The target was a bacterial flavin reductase.

Target sequence: MASSTVKILGIVGSLRSGSVNKALLSAATRLAPEFAQIQIYEGMGSLPLFNPDLEGQESWSVLDFRSELRSADAIIIASPEYAHGITGVLKNALDWVVGSGEFIDKPVAILSASKRAKLAYDSLLEIVTVMSATVIREASLTIPLAGKEITETEILADSECTDLLKKSLEALCFAIEANNEKRILR

Starting minibinder sequence: HSSSESESKRALKAEVLKRKKRFLKRLEDEIEKMRESGDDVDEKELRDLEERAEAVERGIKKLEQ

Backbone model:
């Protein structure tokens, strides 16, 4: 059964180079099983500000983002909490895809780097749910990070973090297989 | 208050529904244009558009339930 690799798109809700949420998803790329490939989307900062007057006139960067979402078997999102919500960069990206359908029936995992980010988690959960995503609760875990500047290497060296990340990825991969079976039987 | 929260969720669903329906119309118009092109149609692109339209239709049905 080595016929195909499942593709997971990672979305980081921060543009900071030292983002712990980026480090978290980068660690996940190293921990993924060999049949799963996680690719972190690098174009978040290139998306224009959402303007409904521009629907129908989308730039290449918006079309590329939609294409990457559409081709993925699942999406992992990690975002800090800014001002009791998700970040502006993440909200902007999501605004571009509310109506275009890339999240419909898509398995989604929401990773949290802090239990104190509950308002961002709840907001993100509501947004992707109204976009008809399938949020995988068993994969949407809080990964307790030691500090705001923890690196990918430090995350990989922490067995509690890696055990939780592996648990999240296993639950997500199981959901991908179940979703692919439903699509075939349709 | 609780009435305000319910209205906020209904407003969100209505906005998302409006945007999905508008996007579905764009896909349907594009599909129609491609079908009218006859033998020059890119069959892979047409199938891709049809699959995307079906996905948006499912999303609309889920929200209307």
């Amino acid at each position: 059964m080595a016929s195909s690799t499942v593709k997971i798109l990672g979305i980081v809700g921060s543009l900071r180079s030292g983002s712990v949420n980026k480090a978290l998803l980068s660690a996940a790329t190293r921990l993924a099983p060999e049949f799963a490939q996680i690719q972190i989307y690098e174009g978040m900062g290139s998306l224009p500000l959402f303007n409904p007057d521009l629907e129908g006139q989308e730039s290449w960067s918006v079309l590329d983002f939609r294409s990457e979402l559409r081709s993925a078997d699942a999406i992992i999102i990690a975002s800090p909490e800014y001002a009791h919500g998700i970040t502006g960069v993440l909200k902007n990206a999501l605004d571009w895809v509310v109506g275009s359908g890339e999240f419909i029936d898509k398995p989604v995992a929401i990773l949290s780097a802090s239990k104190r980010a509950k308002l961002a988690y709840d907001s993100l959960l509501e947004i992707v749910t109204v976009m008809s995503a399938t949020v995988i609760r068993e994969a949407s875990l809080t990964i307790p990070l030691a500090g705001k500047e923890i690196t990918e290497t430090e995350i990989l060296a922490d067995s509690e973090c890696t055990d939780l990340l592996k648990k999240s990825l296993e639950a997500l991969c199981f959901a991908i297989e179940a979703n692919n079976e439903k699509r075939i039987l349709r | 208050h609780s009435s305000s929260e319910s209205e906020s969720k209904r407003a969100l669903k209505a906005e998302v529904l409006k945007r999905k329906k508008r996007f579905l119309k764009r896909l349907e118009d594009e599909i129609e244009k491609m079908r009218e092109s006859g033998d020059d149609v890119d069959e892979k692109e047409l199938r891709d558009l049809e699959e995307r339209a079906e996905a948006v239709e499912r999303g609309i049905k889920k929200l209307e339930q």

All structures and effects described here came from a prediction model, and real binding may differ from them.

The first trial made the mutation p.Arg52Lys in the binder's second helix. Arg52 had packed against the target's Arg70, despite their shared positive charge. The substitution was expected to reduce affinity, and the starting design remained the parent sequence, the best design so far on which each trial was built. Lys52 still lay against Arg70, and the binder's Glu51 gained a salt bridge to that residue, so the electrostatics appeared, if anything, more favorable. Two arginines can, however, stack their flat guanidinium groups, and lysine may have been unable to reproduce such a fit.

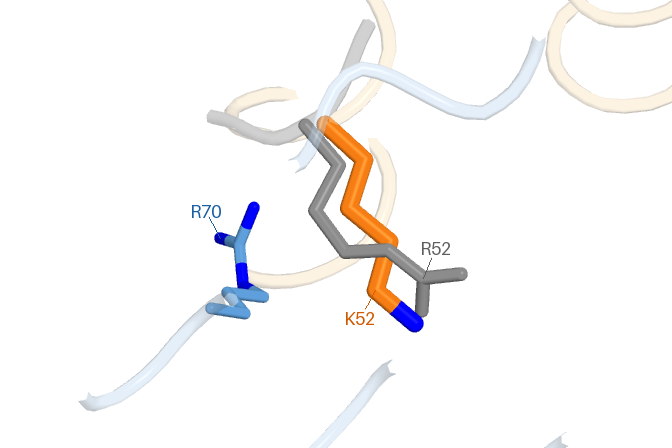
The p.Arg52Lys site beside target Arg70, with the old side chain in gray, the new one in orange and target residues in blue. In every panel, a dashed line is a polar contact in that particular model; a bond that most other predictions lack is treated as absent in the text.

The second trial combined p.Arg19Asp + p.Arg22Asn + p.Val56Glu. In the first helix, Arg19 had rested on the target's Phe50 and Val98 and donated a hydrogen bond to the backbone of Asp95, and both Arg19 and Arg22 had formed salt bridges with target Glu55. Val56, in the second helix, had only grazed target Gly99, Ser100, Gly101 and Ile104. Expected affinity fell sharply. The variant could not be placed on the target with confidence, so its contacts were unknown. Removing both partners of Glu55 while bringing in acidic side chains plausibly turned attraction into repulsion, although the share of each mutation could not be separated.

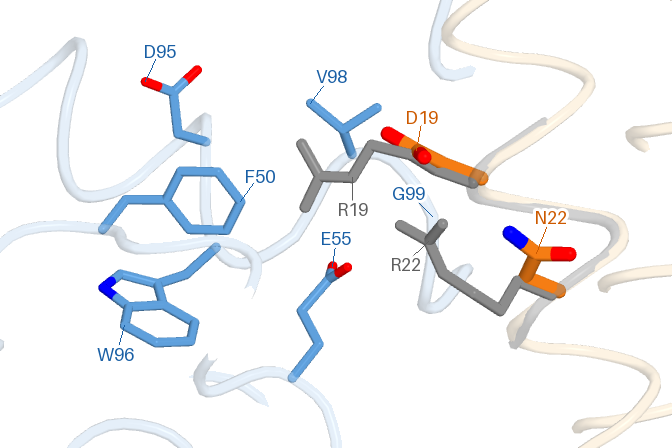
The p.Arg19Asp and p.Arg22Asn sites, with the variant laid onto the parent's pose near target Phe50, Glu55, Asp95 and Val98.

The third trial, p.Arg52Tyr, put an aromatic ring in place of the arginine that lay against target Arg70. This mutation was expected to reduce affinity, and no reliable pose emerged. A tyrosine ring can in principle pair with arginine through a cation–π interaction, but there was no evidence of that here. Together with the lysine result, this suggested that neither a positive charge nor a flat surface was sufficient by itself at position 52.

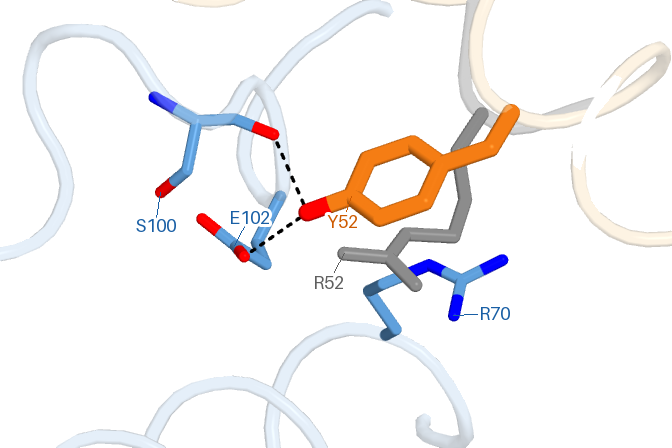
The p.Arg52Tyr site with target Arg70, Ser100 and Glu102.

In the fourth trial, p.Lys20Gln altered a first-helix residue that had packed on target Gly99 and formed a hydrogen bond to the backbone of Val98. The change was expected to enhance affinity, and the variant became the parent sequence. Gln20 kept the packing on Gly99 but lacked the hydrogen bond in this model, so the contacts did not explain the gain. One possibility was that a neutral amide cost less to withdraw from water than a charged amine at a site with no acidic partner.

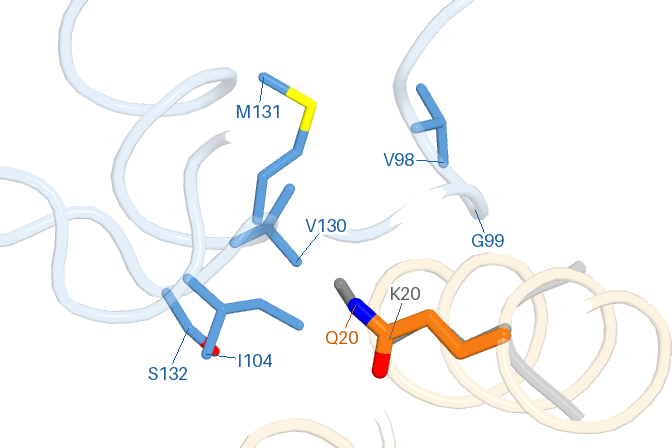
The p.Lys20Gln site with target Val98, Gly99 and neighboring residues.

The fifth trial introduced p.Asp42Gln + p.Val56Leu + p.Lys62Arg. Asp42, in the binder's loop, had made no lasting contact with the target. Val56 had sat at the edge of the target's Gly99–Gly101 stretch and Ile104, and Lys62 had formed a salt bridge with target Asp105. Together the mutations were expected to enhance affinity, and all three were carried forward.

Gln42 remained clear of the target, and Leu56 touched it as lightly as valine had. Arg62 preserved the salt bridge and also packed on target Ser132, while the binder's Gln20 now formed a hydrogen bond to the Val98 backbone. These additions may have helped, but so may leucine's greater preference for a helix, and no single mutation could be credited.

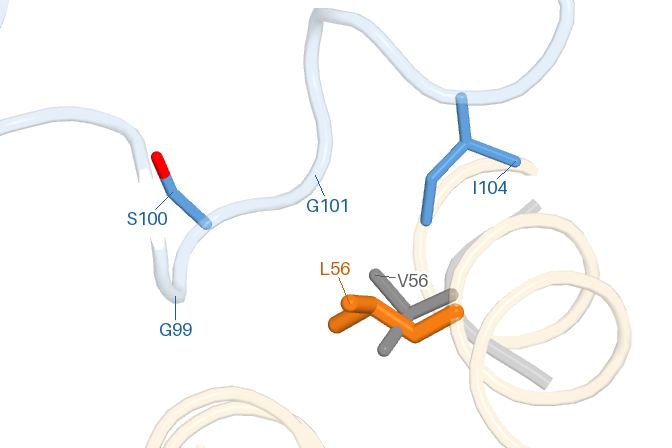
The p.Val56Leu site with target Gly99, Ser100, Gly101 and Ile104.

The sixth trial paired p.Arg58Glu + p.Leu63Phe, both toward the end of the second helix. Arg58 had formed a salt bridge with target Asp105 while lying near the like-charged Arg186, and Leu63 had just brushed target Val130. A large reduction in affinity was expected. Phe63 did pack on Val130, but Glu58 held no steady contact. In the first helix, Lys9 and Leu12 lost their packing on target Glu126, and Gln20 lost its hydrogen bond. The charge reversal near Asp105 was a likely cause, though the larger ring at position 63 could also have disturbed the seating of the helices.

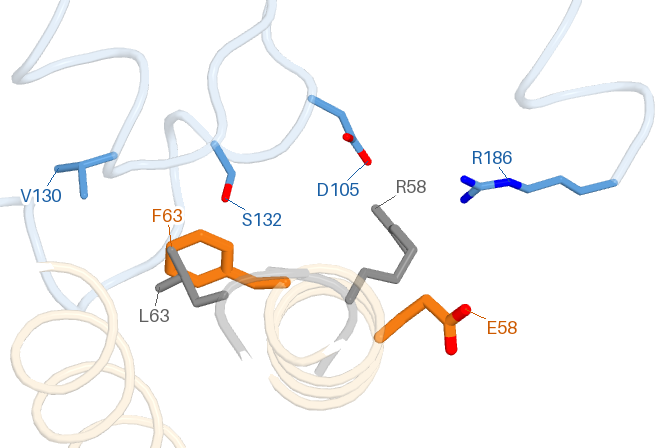
The p.Arg58Glu and p.Leu63Phe sites with target Asp105, Val130, Ser132 and Arg186.

The seventh trial comprised p.Phe23Tyr + p.Arg52Asn + p.Arg62Asn. Phe23 had covered target Gly99 and Ser100, Arg52 had leaned on Arg70, and Arg62 had engaged Asp105 and Ser132. This combination was expected to reduce affinity. Tyr23 covered the same residues as before, and Asn52 both packed on Arg70 and formed a hydrogen bond with it. Asn62 lost the salt bridge and scarcely reached Ser132, and the binder's Lys9 came away from target Glu126. The result agreed with the earlier preference for arginine at position 52, but the other two mutations could have contributed.

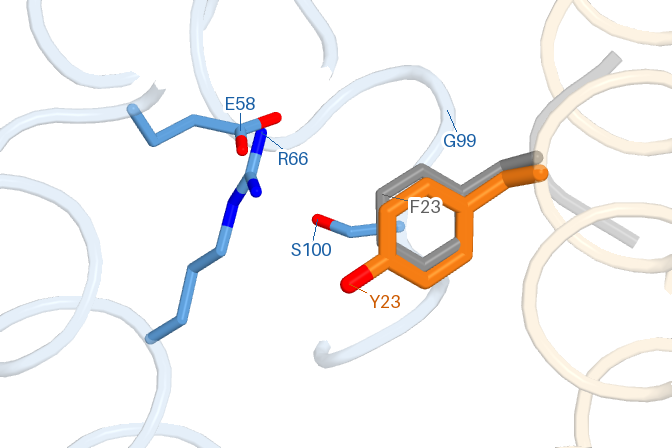
The p.Phe23Tyr site with target Glu58, Arg66, Gly99 and Ser100.

For the eighth trial, the mutations were p.Lys9Asp + p.Asp48Glu + p.Arg58Thr. Lys9 had packed on target Glu126, Asp48 had made glancing contact with Arg70, and Arg58 had paired with Asp105. Expected affinity was lower than that of the parent sequence. Asp9 set a negative charge close to Glu126, and neither Glu48 nor Thr58 kept a steady hold on the target. The new repulsion and the lost salt bridge were both reasonable explanations, and the trial did not distinguish between them.

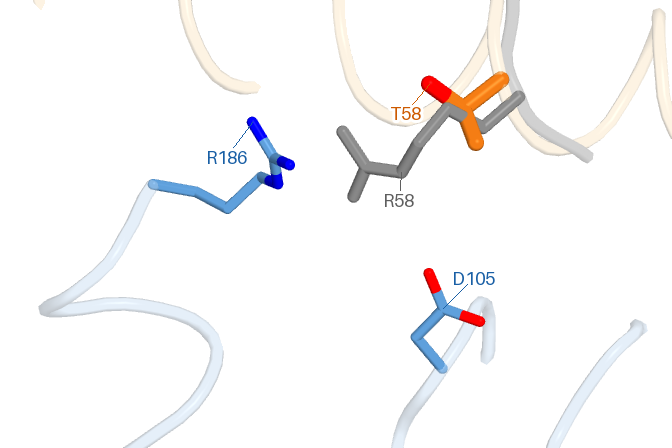
The p.Arg58Thr site with target Asp105 and Arg186.

The ninth trial tested p.Leu12Phe alone. In the first helix, Leu12 had packed on Glu126 and Val130 of a target helix. Affinity was expected to stay about the same, and the parent sequence was retained. Phe12 kept the contact with Val130 and exchanged Glu126 for Ile127, while the binder's Lys9 also lost its packing on Glu126. A better hydrophobic match for the ring may have been offset by the looser contact with that glutamate.

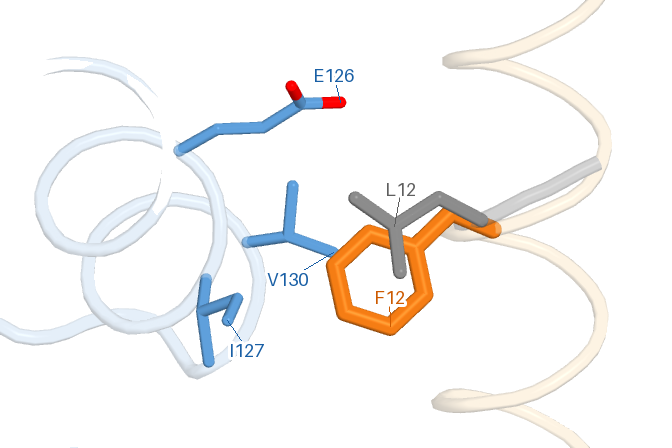
The p.Leu12Phe site with target Glu126, Ile127 and Val130.

The tenth trial joined p.Phe23His + p.Arg52Lys, changing the ring over target Gly99 and Ser100 and the arginine against target Arg70. The pair was expected to reduce affinity. His23 and Lys52 kept those packing partners, and the binder's Glu51 again formed a salt bridge with Arg70. The binder's Arg26 shifted onto target Gly56, moving away from Arg66 and giving up its salt bridge with Glu58. Because p.Arg52Lys had already been unfavorable alone, the result said little about histidine itself.

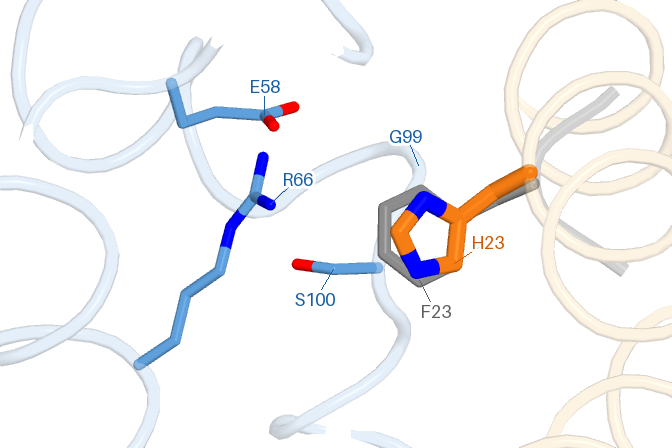
The p.Phe23His site with target Glu58, Arg66, Gly99 and Ser100.

The eleventh trial combined p.Lys9Leu + p.Leu12Phe, about one helical turn apart. Both original residues had packed on target Glu126, and Leu12 had also touched Val130. Enhanced affinity was expected, and this variant became the parent sequence. Phe12 again lay on Ile127 and Val130, and Leu9 maintained packing on Glu126, although the binder's Gln20 lost its backbone hydrogen bond.

Since p.Leu12Phe alone had been neutral on the same parent, the gain pointed to Leu9, at least in the presence of Phe12. Leucine probably covered the nonpolar stem of Glu126, supplying the contact that lysine had lost next to the ring. An acidic target residue therefore did not necessarily call for a basic partner.

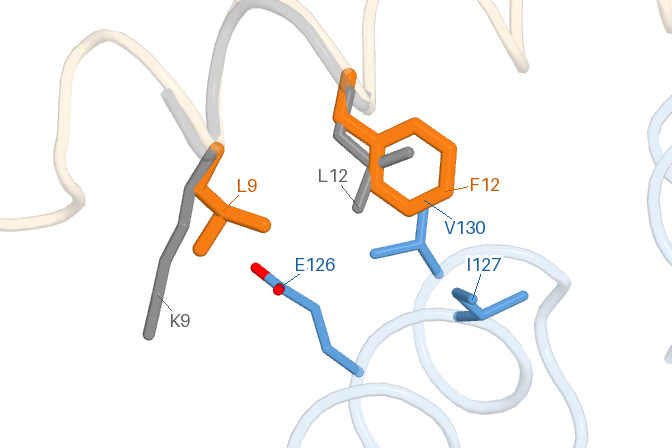
The p.Lys9Leu and p.Leu12Phe sites with target Glu126, Ile127 and Val130.

The twelfth trial made p.Phe23Arg + p.Arg26Lys + p.Arg58Tyr. In the parent sequence, Phe23 had packed on target Arg66, Gly99 and Ser100. Arg26 had formed a salt bridge with target Glu58 close to Arg66, and Arg58 another with Asp105. The set was expected to reduce affinity greatly, and the model found no dependable arrangement for the complex. Arginine at position 23 would have put a positive charge beside Arg66 in place of a nonpolar ring, and tyrosine at position 58 could not have formed a salt bridge. These were inferences from the parent's structure, and none of the mutations was isolated.

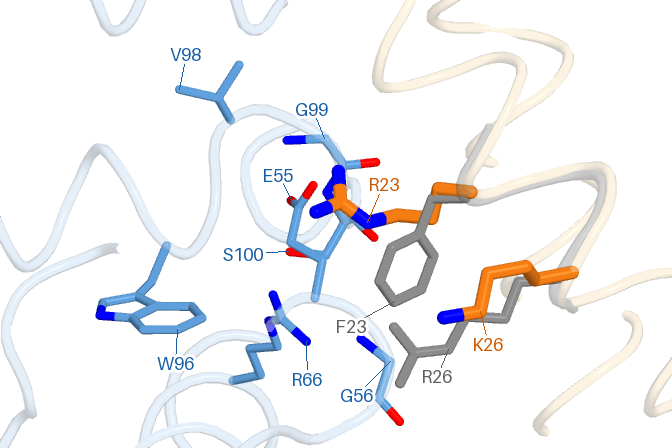
The p.Phe23Arg and p.Arg26Lys sites, with the variant laid onto the parent's pose near target Glu55, Arg66, Gly99 and Ser100.

In the thirteenth trial, p.Phe12Trp enlarged the ring that had rested on target Ile127 and Val130. No appreciable change in affinity was expected, so Phe12 stayed. Trp12 kept both contacts and extended to target Val98 and Met131. The binder's Val16 also reached Met131, and Gln20 regained its hydrogen bond to the Val98 backbone. The wider contact brought no evident benefit, which suggested that this patch accepted hydrophobic side chains of several sizes without rewarding bulk.

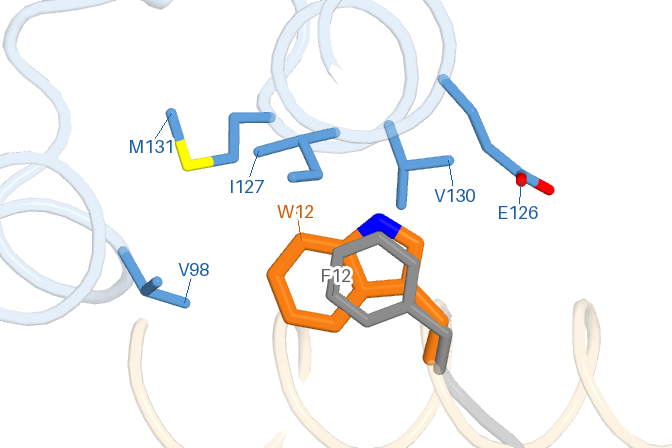
The p.Phe12Trp site with target Val98, Glu126, Ile127, Val130 and Met131.

The fourteenth trial examined p.Arg62Asn by itself. Arg62 had formed a salt bridge with target Asp105 and had both packed on Ser132 and made a hydrogen bond to it. Expected affinity was essentially unchanged, and the parent sequence was kept. Asn62 retained only the hydrogen bond. The salt bridge thus appeared dispensable, perhaps because the binder's Arg58 still paired with Asp105. In hindsight, this made the other mutations likelier causes of the loss in the seventh trial, although that trial had a different parent.

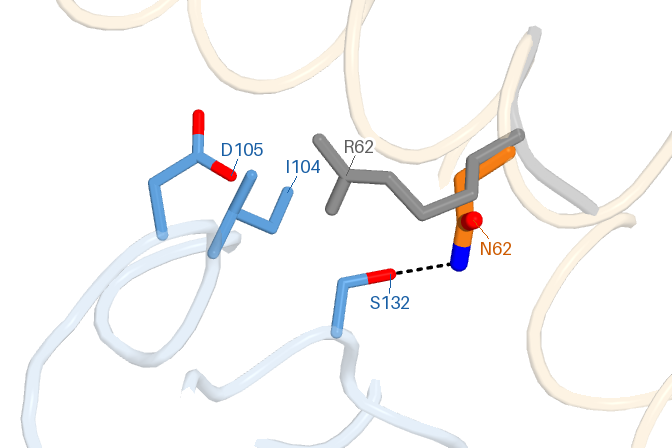
The p.Arg62Asn site with target Ile104, Asp105 and Ser132.

The fifteenth trial, p.Arg19Thr, replaced the arginine that had packed on target Phe50 and Val98, paired with Glu55 and formed a hydrogen bond to the Asp95 backbone. The mutation was expected to leave affinity about where it was, and it was not carried forward. Thr19 touched only Gly99, but the binder's Phe12 gained packing on Val98, and Arg22 and Phe23 packed on Glu55. These neighbors may have compensated. The large loss in the second trial was therefore unlikely to reflect the removal of Arg19 alone, and more probably involved the added negative charge or the accompanying mutations.

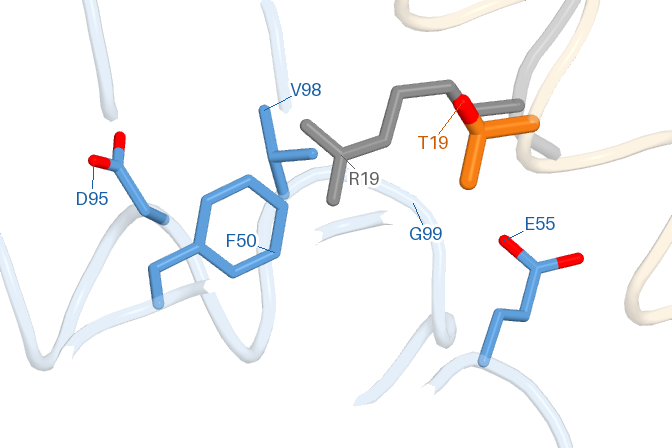
The p.Arg19Thr site with target Phe50, Glu55, Asp95, Val98 and Gly99.

The best design overall came from the eleventh trial and carried p.Lys9Leu + p.Leu12Phe + p.Lys20Gln + p.Asp42Gln + p.Val56Leu + p.Lys62Arg. Its interface was modelled with confidence, and these mutations were expected to enhance affinity greatly over the starting design.

Final sequence: HSSSESESLRAFKAEVLKRQKRFLKRLEDEIEKMRESGDDVQEKELRDLEERAEALERGIKRLEQ

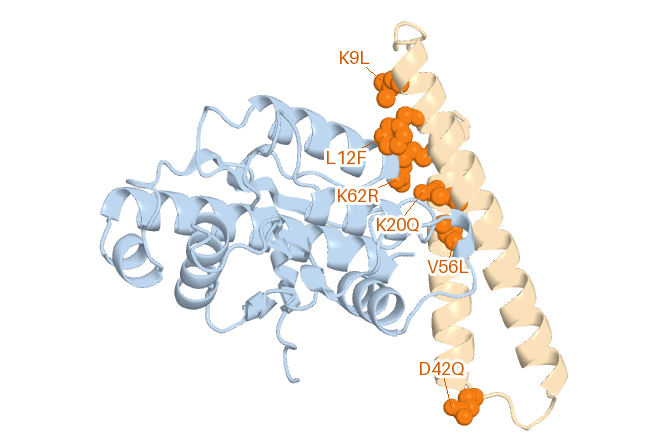
The whole final complex, with the target in pale blue, the binder in pale orange and the side chains that differ from the start as orange spheres.

The predictions favored a binder whose first helix laid mostly nonpolar side chains along the target: leucine at position 9 on Glu126, a hydrophobic residue at 12 near Ile127 and Val130, and the untested Val16 on Val98 and Val130. Over the target's Gly99 loop, they preferred glutamine to lysine at position 20. Phe23 was best retained, although its replacements were only tried in combinations.

Around this core, the favored design presented arginines at positions 19 and 22 to target Glu55, at 26 to Glu58, and at 58 and 62 to Asp105. Arg19 could give way to threonine and Arg62 to asparagine, each singly, with little predicted cost, whereas every combination that removed Arg58 fared worse. Arg52 was preferred against target Arg70 despite their like charge. The predictions argued against replacing that arginine, against placing acidic residues opposite Glu55, Asp105 or Glu126, and against enlarging a side chain merely to touch more of the target.